# Reading a nanobody's grip on a Vibrio PRC-barrel protein

## The ground the binder covers

The surface at stake belongs to a PRC-barrel domain-containing protein from Vibrio. It takes in a bit of helix near the start of the chain, the loop that follows, and parts of nearby strands and another loop. Much of it is greasy, with lysines and a few polar residues mixed in. The binder is a nanobody, a single antibody domain that makes contact mostly through three loops, CDR1 to CDR3. Nothing here is measured: the structures are modelled, and every verdict on binding comes from a computed estimate of the interface.

Target sequence: MELKDVLKLSPTQSLKRTSYRTKGSMAEKDLYEYDVLDLDGNCVGKVLHVDEVTRQGVNRQYVKHTDSNGEVILEQNW

Starting nanobody: QVQLVESGGGLVQAGGSLRLSCAASGSLSSFYVEGWYRQAPGKQRELVAAINFAGGTFYADSVKGRFTLSRDNAKNTVYLQMNSLKPEDTAVYYCNVVNLENYWGQGTQVTVSS

Here is the predicted structure of the unmutated complex.
Amino acid sequence: MELKDVLKLSPTQSLKRTSYRTKGSMAEKDLYEYDVLDLDGNCVGKVLHVDEVTRQGVNRQYVKHTDSNGEVILEQNW
Amino acid sequence: QVQLVESGGGLVQAGGSLRLSCAASGSLSSFYVEGWYRQAPGKQRELVAAINFAGGTFYADSVKGRFTLSRDNAKNTVYLQMNSLKPEDTAVYYCNVVNLENYWGQGTQVTVSS
């Protein structure tokens, strides 16, 4: 299950990546931040996606999608 | 960079059909929207239909039930099937990837005669 399968964006919304960074002593977490854009290019929300691979090789995923007021629309692990 | 090539426009009688194509080349992001817009003389450009990265579709009320979007991922091409065409559908039709830079092509003319 990938990020695109979890997100419930409207058919007219897109994502623009605004940040990428790593965390952890072995850079085991990848953190992606996105703006949610409408068709006019206005930011109408944000997405934080954390992609982790544990030392045992297990993939862990986290997503938080917030609207322009900061209210959580979706927050999920998998 | 993304390049868009529109085709399929033409002259058709009212009630007829046309299929527009938008072929994209270059690297597309994983989270984009492809849209069809139209502009008639003296009017503002309006969104007609859109398809997002997950396959969700949007149709303007004026075209619902008559126009259908589809995507061929192998060819990086989006098709707009236009049925039951009306003179009011006469416009220049543009495809666009709504992400960054607003890539617009030259458009393809659709003319529907009564």

Residues are numbered straight along each chain, not by an antibody scheme. In the starting nanobody, CDR1 places F31 against the target's L3, L15 and Y34, and V33 against T12, Q13 and S14. In CDR2, N52 hydrogen-bonds to the backbone of S10 and touches P11, F53 covers K4 and L9, and F58 meets T12. V98 of CDR3 and L47 of the framework rest on L39, while L100 of CDR3 lies against K16. This is the first baseline.

## CDR2 along the K4 to T12 stretch

What happens when two CDR2 residues are trimmed together, N52A and F53S?

This mutant is predicted to bind worse, so the baseline stands. N52 had its hydrogen bond to S10 and its contact with P11; F53 had K4 and L9. The model finds no reliable placement for A52 or S53, so their new contacts can't be read. Alanine's side chain cannot hydrogen-bond and serine is much smaller than phenylalanine, which may be why, but the two changes are not separated.

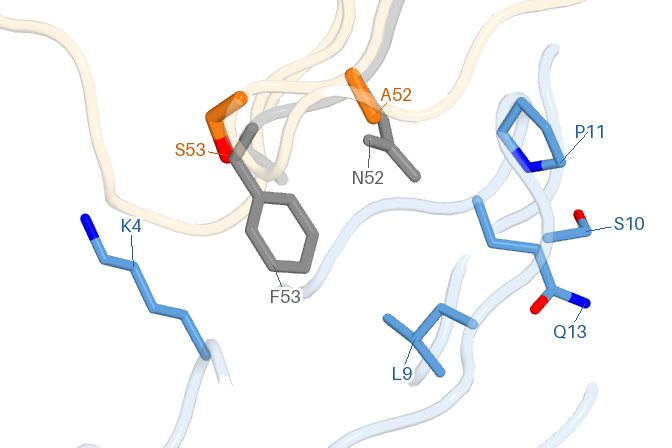
Close-up of N52A and F53S, laid onto the earlier design's pose, with the old side chains gray, the new ones orange and target residues K4, L9, S10, P11 and Q13 blue. Throughout, dashed lines are the polar contacts of just the one model drawn; the text counts only contacts that most of the models share.

What if F58 in CDR2 gains a hydroxyl, F58Y, while V98 in CDR3 shrinks, V98A?

The pair is predicted to bind better and becomes the new baseline. Y58 keeps T12 and adds P11, whereas A98 has only a light touch on L39, where V98 had a firmer contact. Nearby, the side chain of the binder's N99 now hydrogen-bonds to the backbone of D38 and G41. Those new bonds may help, but the credit can't be divided between the two changes.

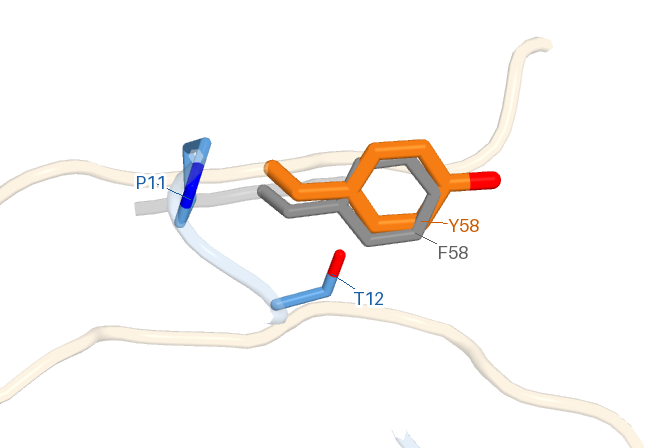
Close-up of F58Y, with target residues P11 and T12.

Does a single methyl group matter at CDR2 position 56, in G56A?

It is predicted to stabilize the complex, and A56 is carried forward. G56 only grazed the target's P11; A56 makes a proper contact with it. A small nonpolar side chain against a nonpolar proline is a reasonable explanation, and here only one change is in play.

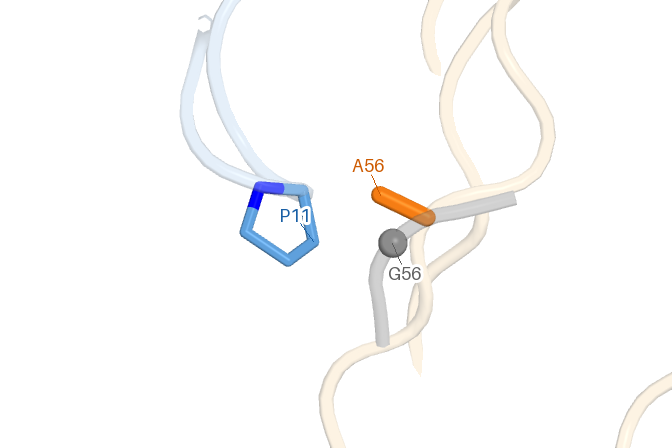
Close-up of G56A, with target residue P11.

If a methyl sits at that position, what does a full aromatic ring do, in A56F?

The larger side chain is predicted to destabilize the complex, and the baseline keeps A56. F56 holds on to P11 and also reaches K8, while the backbone of N52 gains a hydrogen bond with P11. On contacts alone this looks like a gain, so they don't explain the result; the sheer size of phenylalanine may carry a cost they don't show.

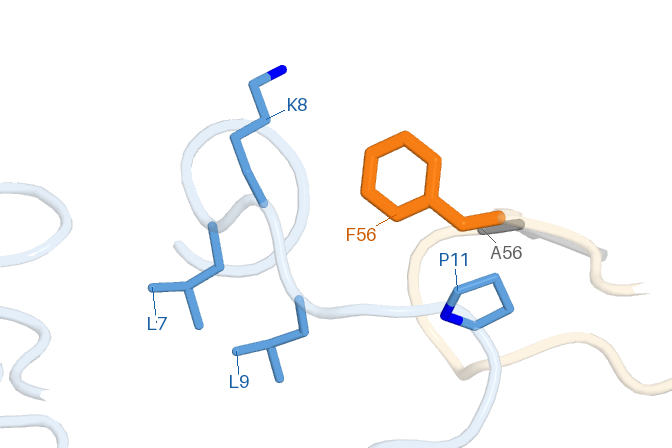
Close-up of A56F, with target residues L7, K8, L9 and P11.

## CDR3 and CDR1 from S14 to G41

Can a greasy residue replace the polar one at CDR3 position 99, in N99I?

The mutant is predicted to bind far worse, and N99 stays. In the baseline, N99 hydrogen-bonds to S14 and to the backbone of D38, and rests on L37. No dependable placement emerges for I99. Isoleucine's side chain cannot hydrogen-bond, so a likely reason is that a polar spot has been given a purely nonpolar group.

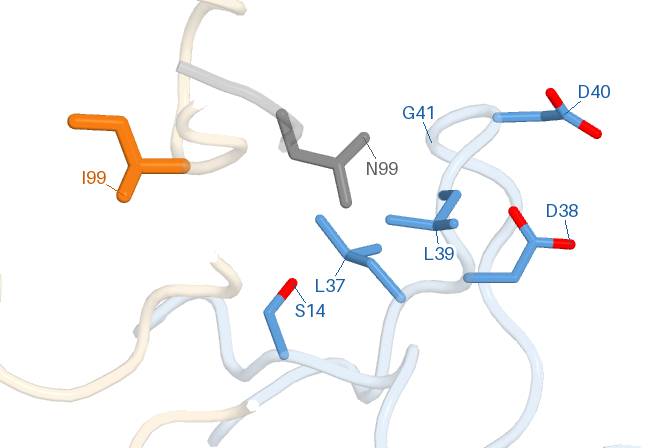
Close-up of N99I, with target residues S14, L37, D38, L39, D40 and G41.

What follows from V33P in CDR1 combined with N102Q in CDR3?

Together they are predicted to destabilize the complex severely, leaving the baseline unchanged. V33 touched T12, Q13 and S14, while N102 had no lasting contact with the target. Neither new residue is placed with confidence. Proline stiffens a backbone, which may disturb CDR1, though the test does not isolate it from N102Q.

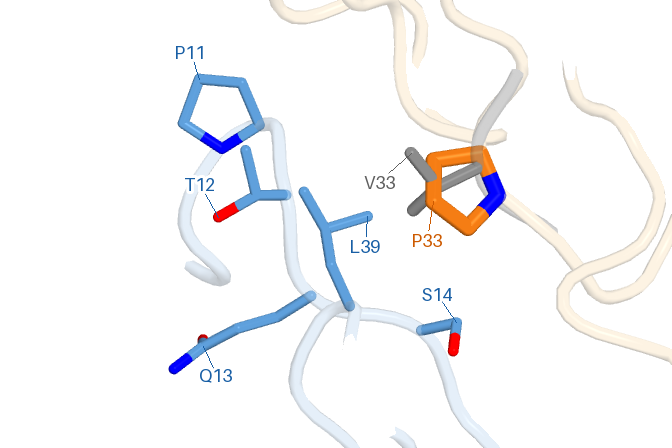
Close-up of V33P, laid onto the earlier design's pose, with target residues P11, T12, Q13, S14 and L39.

How does the interface respond to F31Y in CDR1 together with L100G in CDR3?

This mutant is predicted to bind far better, and it becomes the baseline. Y31 repeats what F31 did: it covers L3, L15 and Y34, and its backbone still hydrogen-bonds with L15. L100 had no steady contact in the previous baseline, while G100 lightly touches S14, L37 and G41. The binder's F53 also picks up L15. The contacts show only modest gains for so large a predicted improvement, and which change drives it remains open.

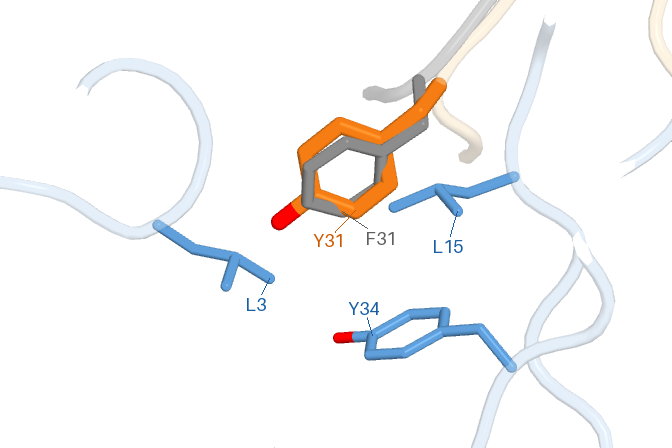
Close-up of F31Y, with target residues L3, L15 and Y34.

What do Y32K in CDR1 and N52S in CDR2 do as a pair?

They are predicted to destabilize the complex strongly, so both original residues remain. Y32 merely brushed S14, but N52 bonded to the backbone of S10 and rested on P11. The model settles on no clear position for K32 or S52. Serine is polar but shorter than asparagine and may not replace its contacts; the new charge at position 32 could matter too.

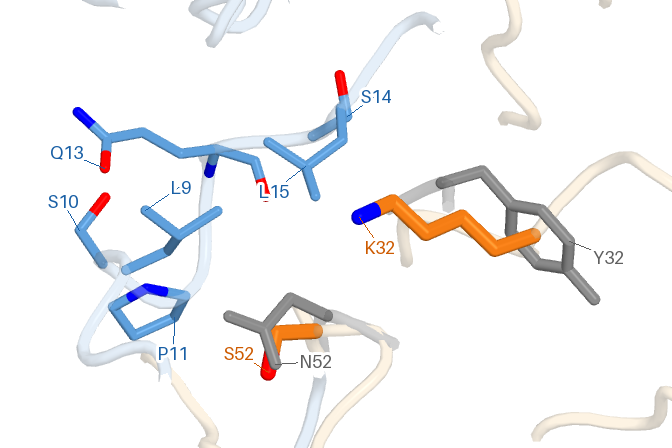
Close-up of Y32K and N52S, laid onto the earlier design's pose, with target residues L9, S10, P11, Q13, S14 and L15.

Is there room for two tyrosines, A50Y in CDR2 and G100Y in CDR3?

Such a mutant is predicted to bind far worse, and the baseline holds. A50 lightly touched P11 and T12, and G100 did the same with S14, L37 and G41. Neither tyrosine gets a trustworthy placement. Crowding is a plausible cause, since both replace very small residues beside the target, but it can't be pinned on either one.

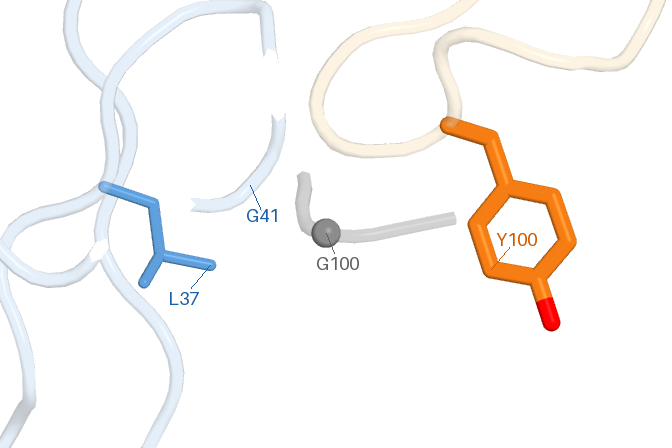
Close-up of G100Y, laid onto the earlier design's pose, with target residues L37 and G41.

## CDR1 and F53 around L3, L15 and Y34

Could a leucine do the work of the CDR1 tyrosine, in Y31L?

It is predicted to bind worse, so Y31 stays. L31 keeps L15 and Y34, along with the backbone hydrogen bond to L15, but loses L3. Leucine is nonpolar yet lacks an aromatic ring, and the smaller contact set suggests it fills this spot less well.

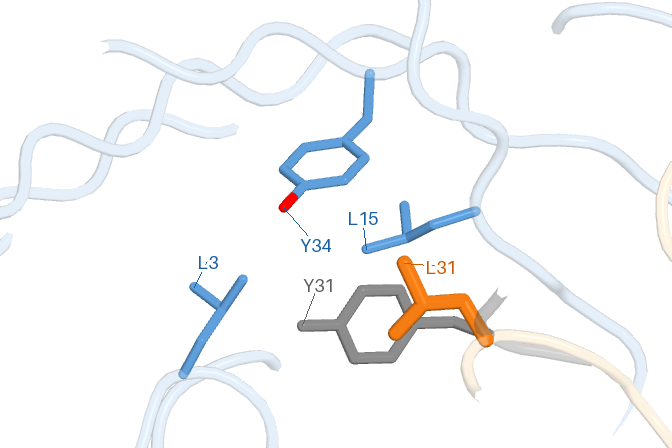
Close-up of Y31L, with target residues L3, L15 and Y34.

Does the neighboring CDR1 residue have a say, in S30A?

Hardly: the mutant is predicted to bind about as well as the baseline, which is kept. Neither S30 nor A30 has a lasting contact with the target, which fits the flat result.

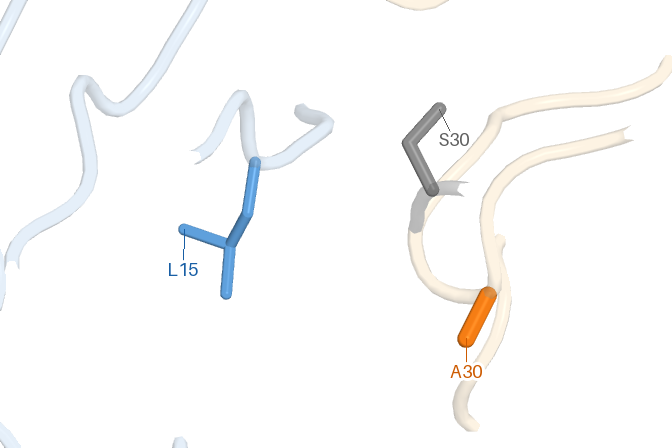
Close-up of S30A, with target residue L15.

What if both aromatic residues here are cut back, Y31S in CDR1 and F53G in CDR2?

The complex is predicted to be destabilized heavily, and the baseline is retained. Y31 covered L3, L15 and Y34, while F53 covered K4, L9, S14 and L15. No confident placement is found for S31 or G53. Losing two large side chains probably strips away much nonpolar contact, though each one's share is unknown.

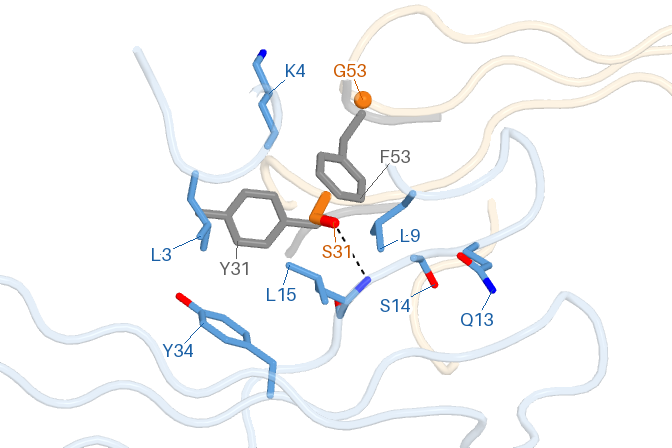
Close-up of Y31S and F53G, with target residues L3, K4, L9, Q13, S14, L15 and Y34.

Can an acid exploit the target's K4, in F53D made alongside Y31F?

The pair is predicted to bind far worse, and neither change is carried forward. D53 does form a salt bridge with K4, but the contacts F53 had with L9, S14 and L15 are gone. F31 keeps all of Y31's contacts and adds K4; elsewhere, V33 loses L39. One attraction between opposite charges seems not to repay the lost greasy contact, with the caveat that two changes were made.

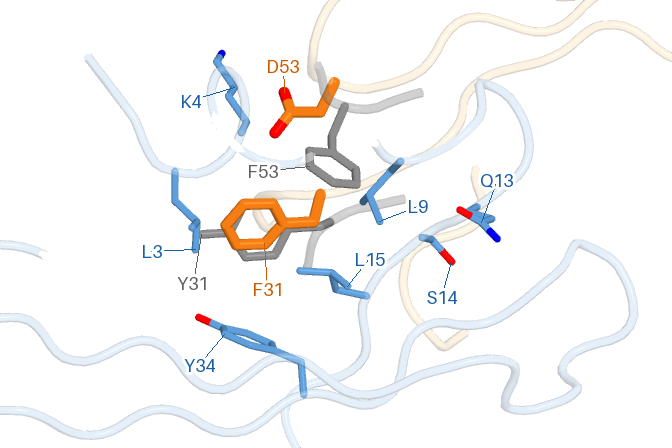
Close-up of Y31F and F53D, with target residues L3, K4, L9, Q13, S14, L15 and Y34.

## CDR2 and CDR3 beside P11 and L39

Do larger nonpolar side chains help in T57I, in CDR2, and A98L, in CDR3?

Made together, they are predicted to destabilize the complex, so the baseline remains. I57 grazes P11 just as T57 did. L98 makes firm contact with L37 and L39, where A98 lightly touched S14 and L39. L47 gains L39, the backbone of N52 gains a hydrogen bond with P11, and V33 loses L39. Since more is gained than lost, the contacts don't account for the outcome.

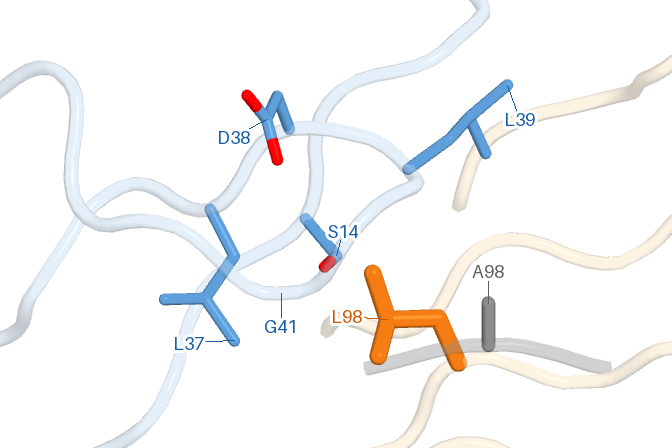
Close-up of A98L, with target residues S14, L37, D38, L39 and G41.

Is the hydroxyl at CDR2 position 58 needed, or will Y58F do?

Predicted binding is essentially unchanged, and Y58 is kept. Both side chains rest on P11. The shared aromatic ring probably matters more here than the hydroxyl.

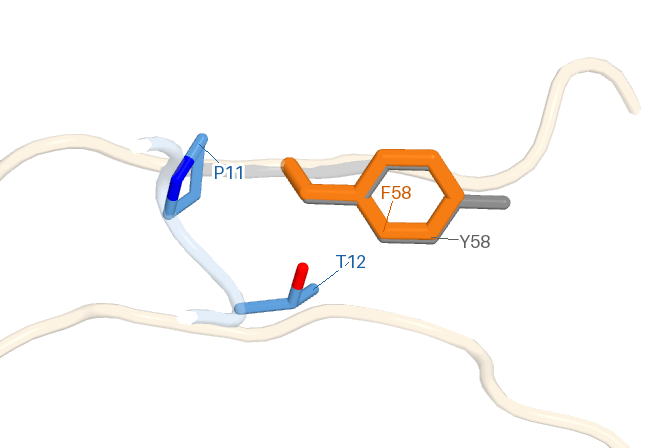
Close-up of Y58F, with target residues P11 and T12.

What does a negative charge do at CDR3 position 99, in N99D?

The mutant is predicted to bind about as well as the baseline, which stays in place. By this stage N99 only skims S14, K16 and L37, and D99 has no steady contact at all. Meanwhile the side chain of N102 gains a hydrogen bond to the backbone of L39. With little to lose at position 99, a neutral result is unsurprising.

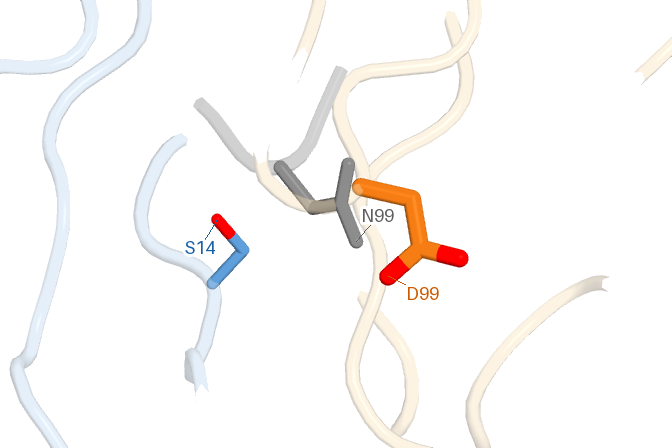
Close-up of N99D, with target residue S14.

The overall best is therefore the mutant that brought in F31Y and L100G on top of F58Y, V98A and G56A. It is predicted to bind far better than the starting nanobody, though its modelled interface earns only moderate confidence.

Best design: QVQLVESGGGLVQAGGSLRLSCAASGSLSSYYVEGWYRQAPGKQRELVAAINFAGATYYADSVKGRFTLSRDNAKNTVYLQMNSLKPEDTAVYYCNVANGENYWGQGTQVTVSS

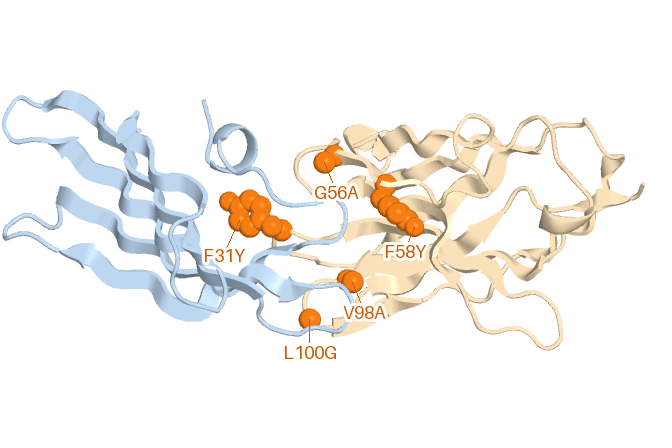
The whole final complex, with the target pale blue, the binder pale orange and the side chains that differ from the start shown as orange spheres.

## What this target wants from a binder

Which positions carry the interface? The predictions favor an aromatic residue at 31, over L3, L15 and Y34: leucine alone does worse, while tyrosine and phenylalanine were never compared in isolation. They also favor keeping F53 over K4, L9, S14 and L15, and N52 by S10 and P11, though every replacement there came with a second change. V33, along T12 to S14 and L39, looks worth keeping, on similarly shared evidence.

Where does size matter? At 56, alanine against P11 is favored over both glycine and phenylalanine, each tested singly. Small residues also seem to suit 50, 98 and 100, but only paired changes support that. Position 58 accepts tyrosine or phenylalanine.

What is best avoided? Isoleucine at 99 is the clearest case; asparagine and aspartate both serve there. An acid at 53 looks unpromising despite K4 nearby. And extra contacts alone are no guarantee: A56F gained some and was still predicted to bind worse.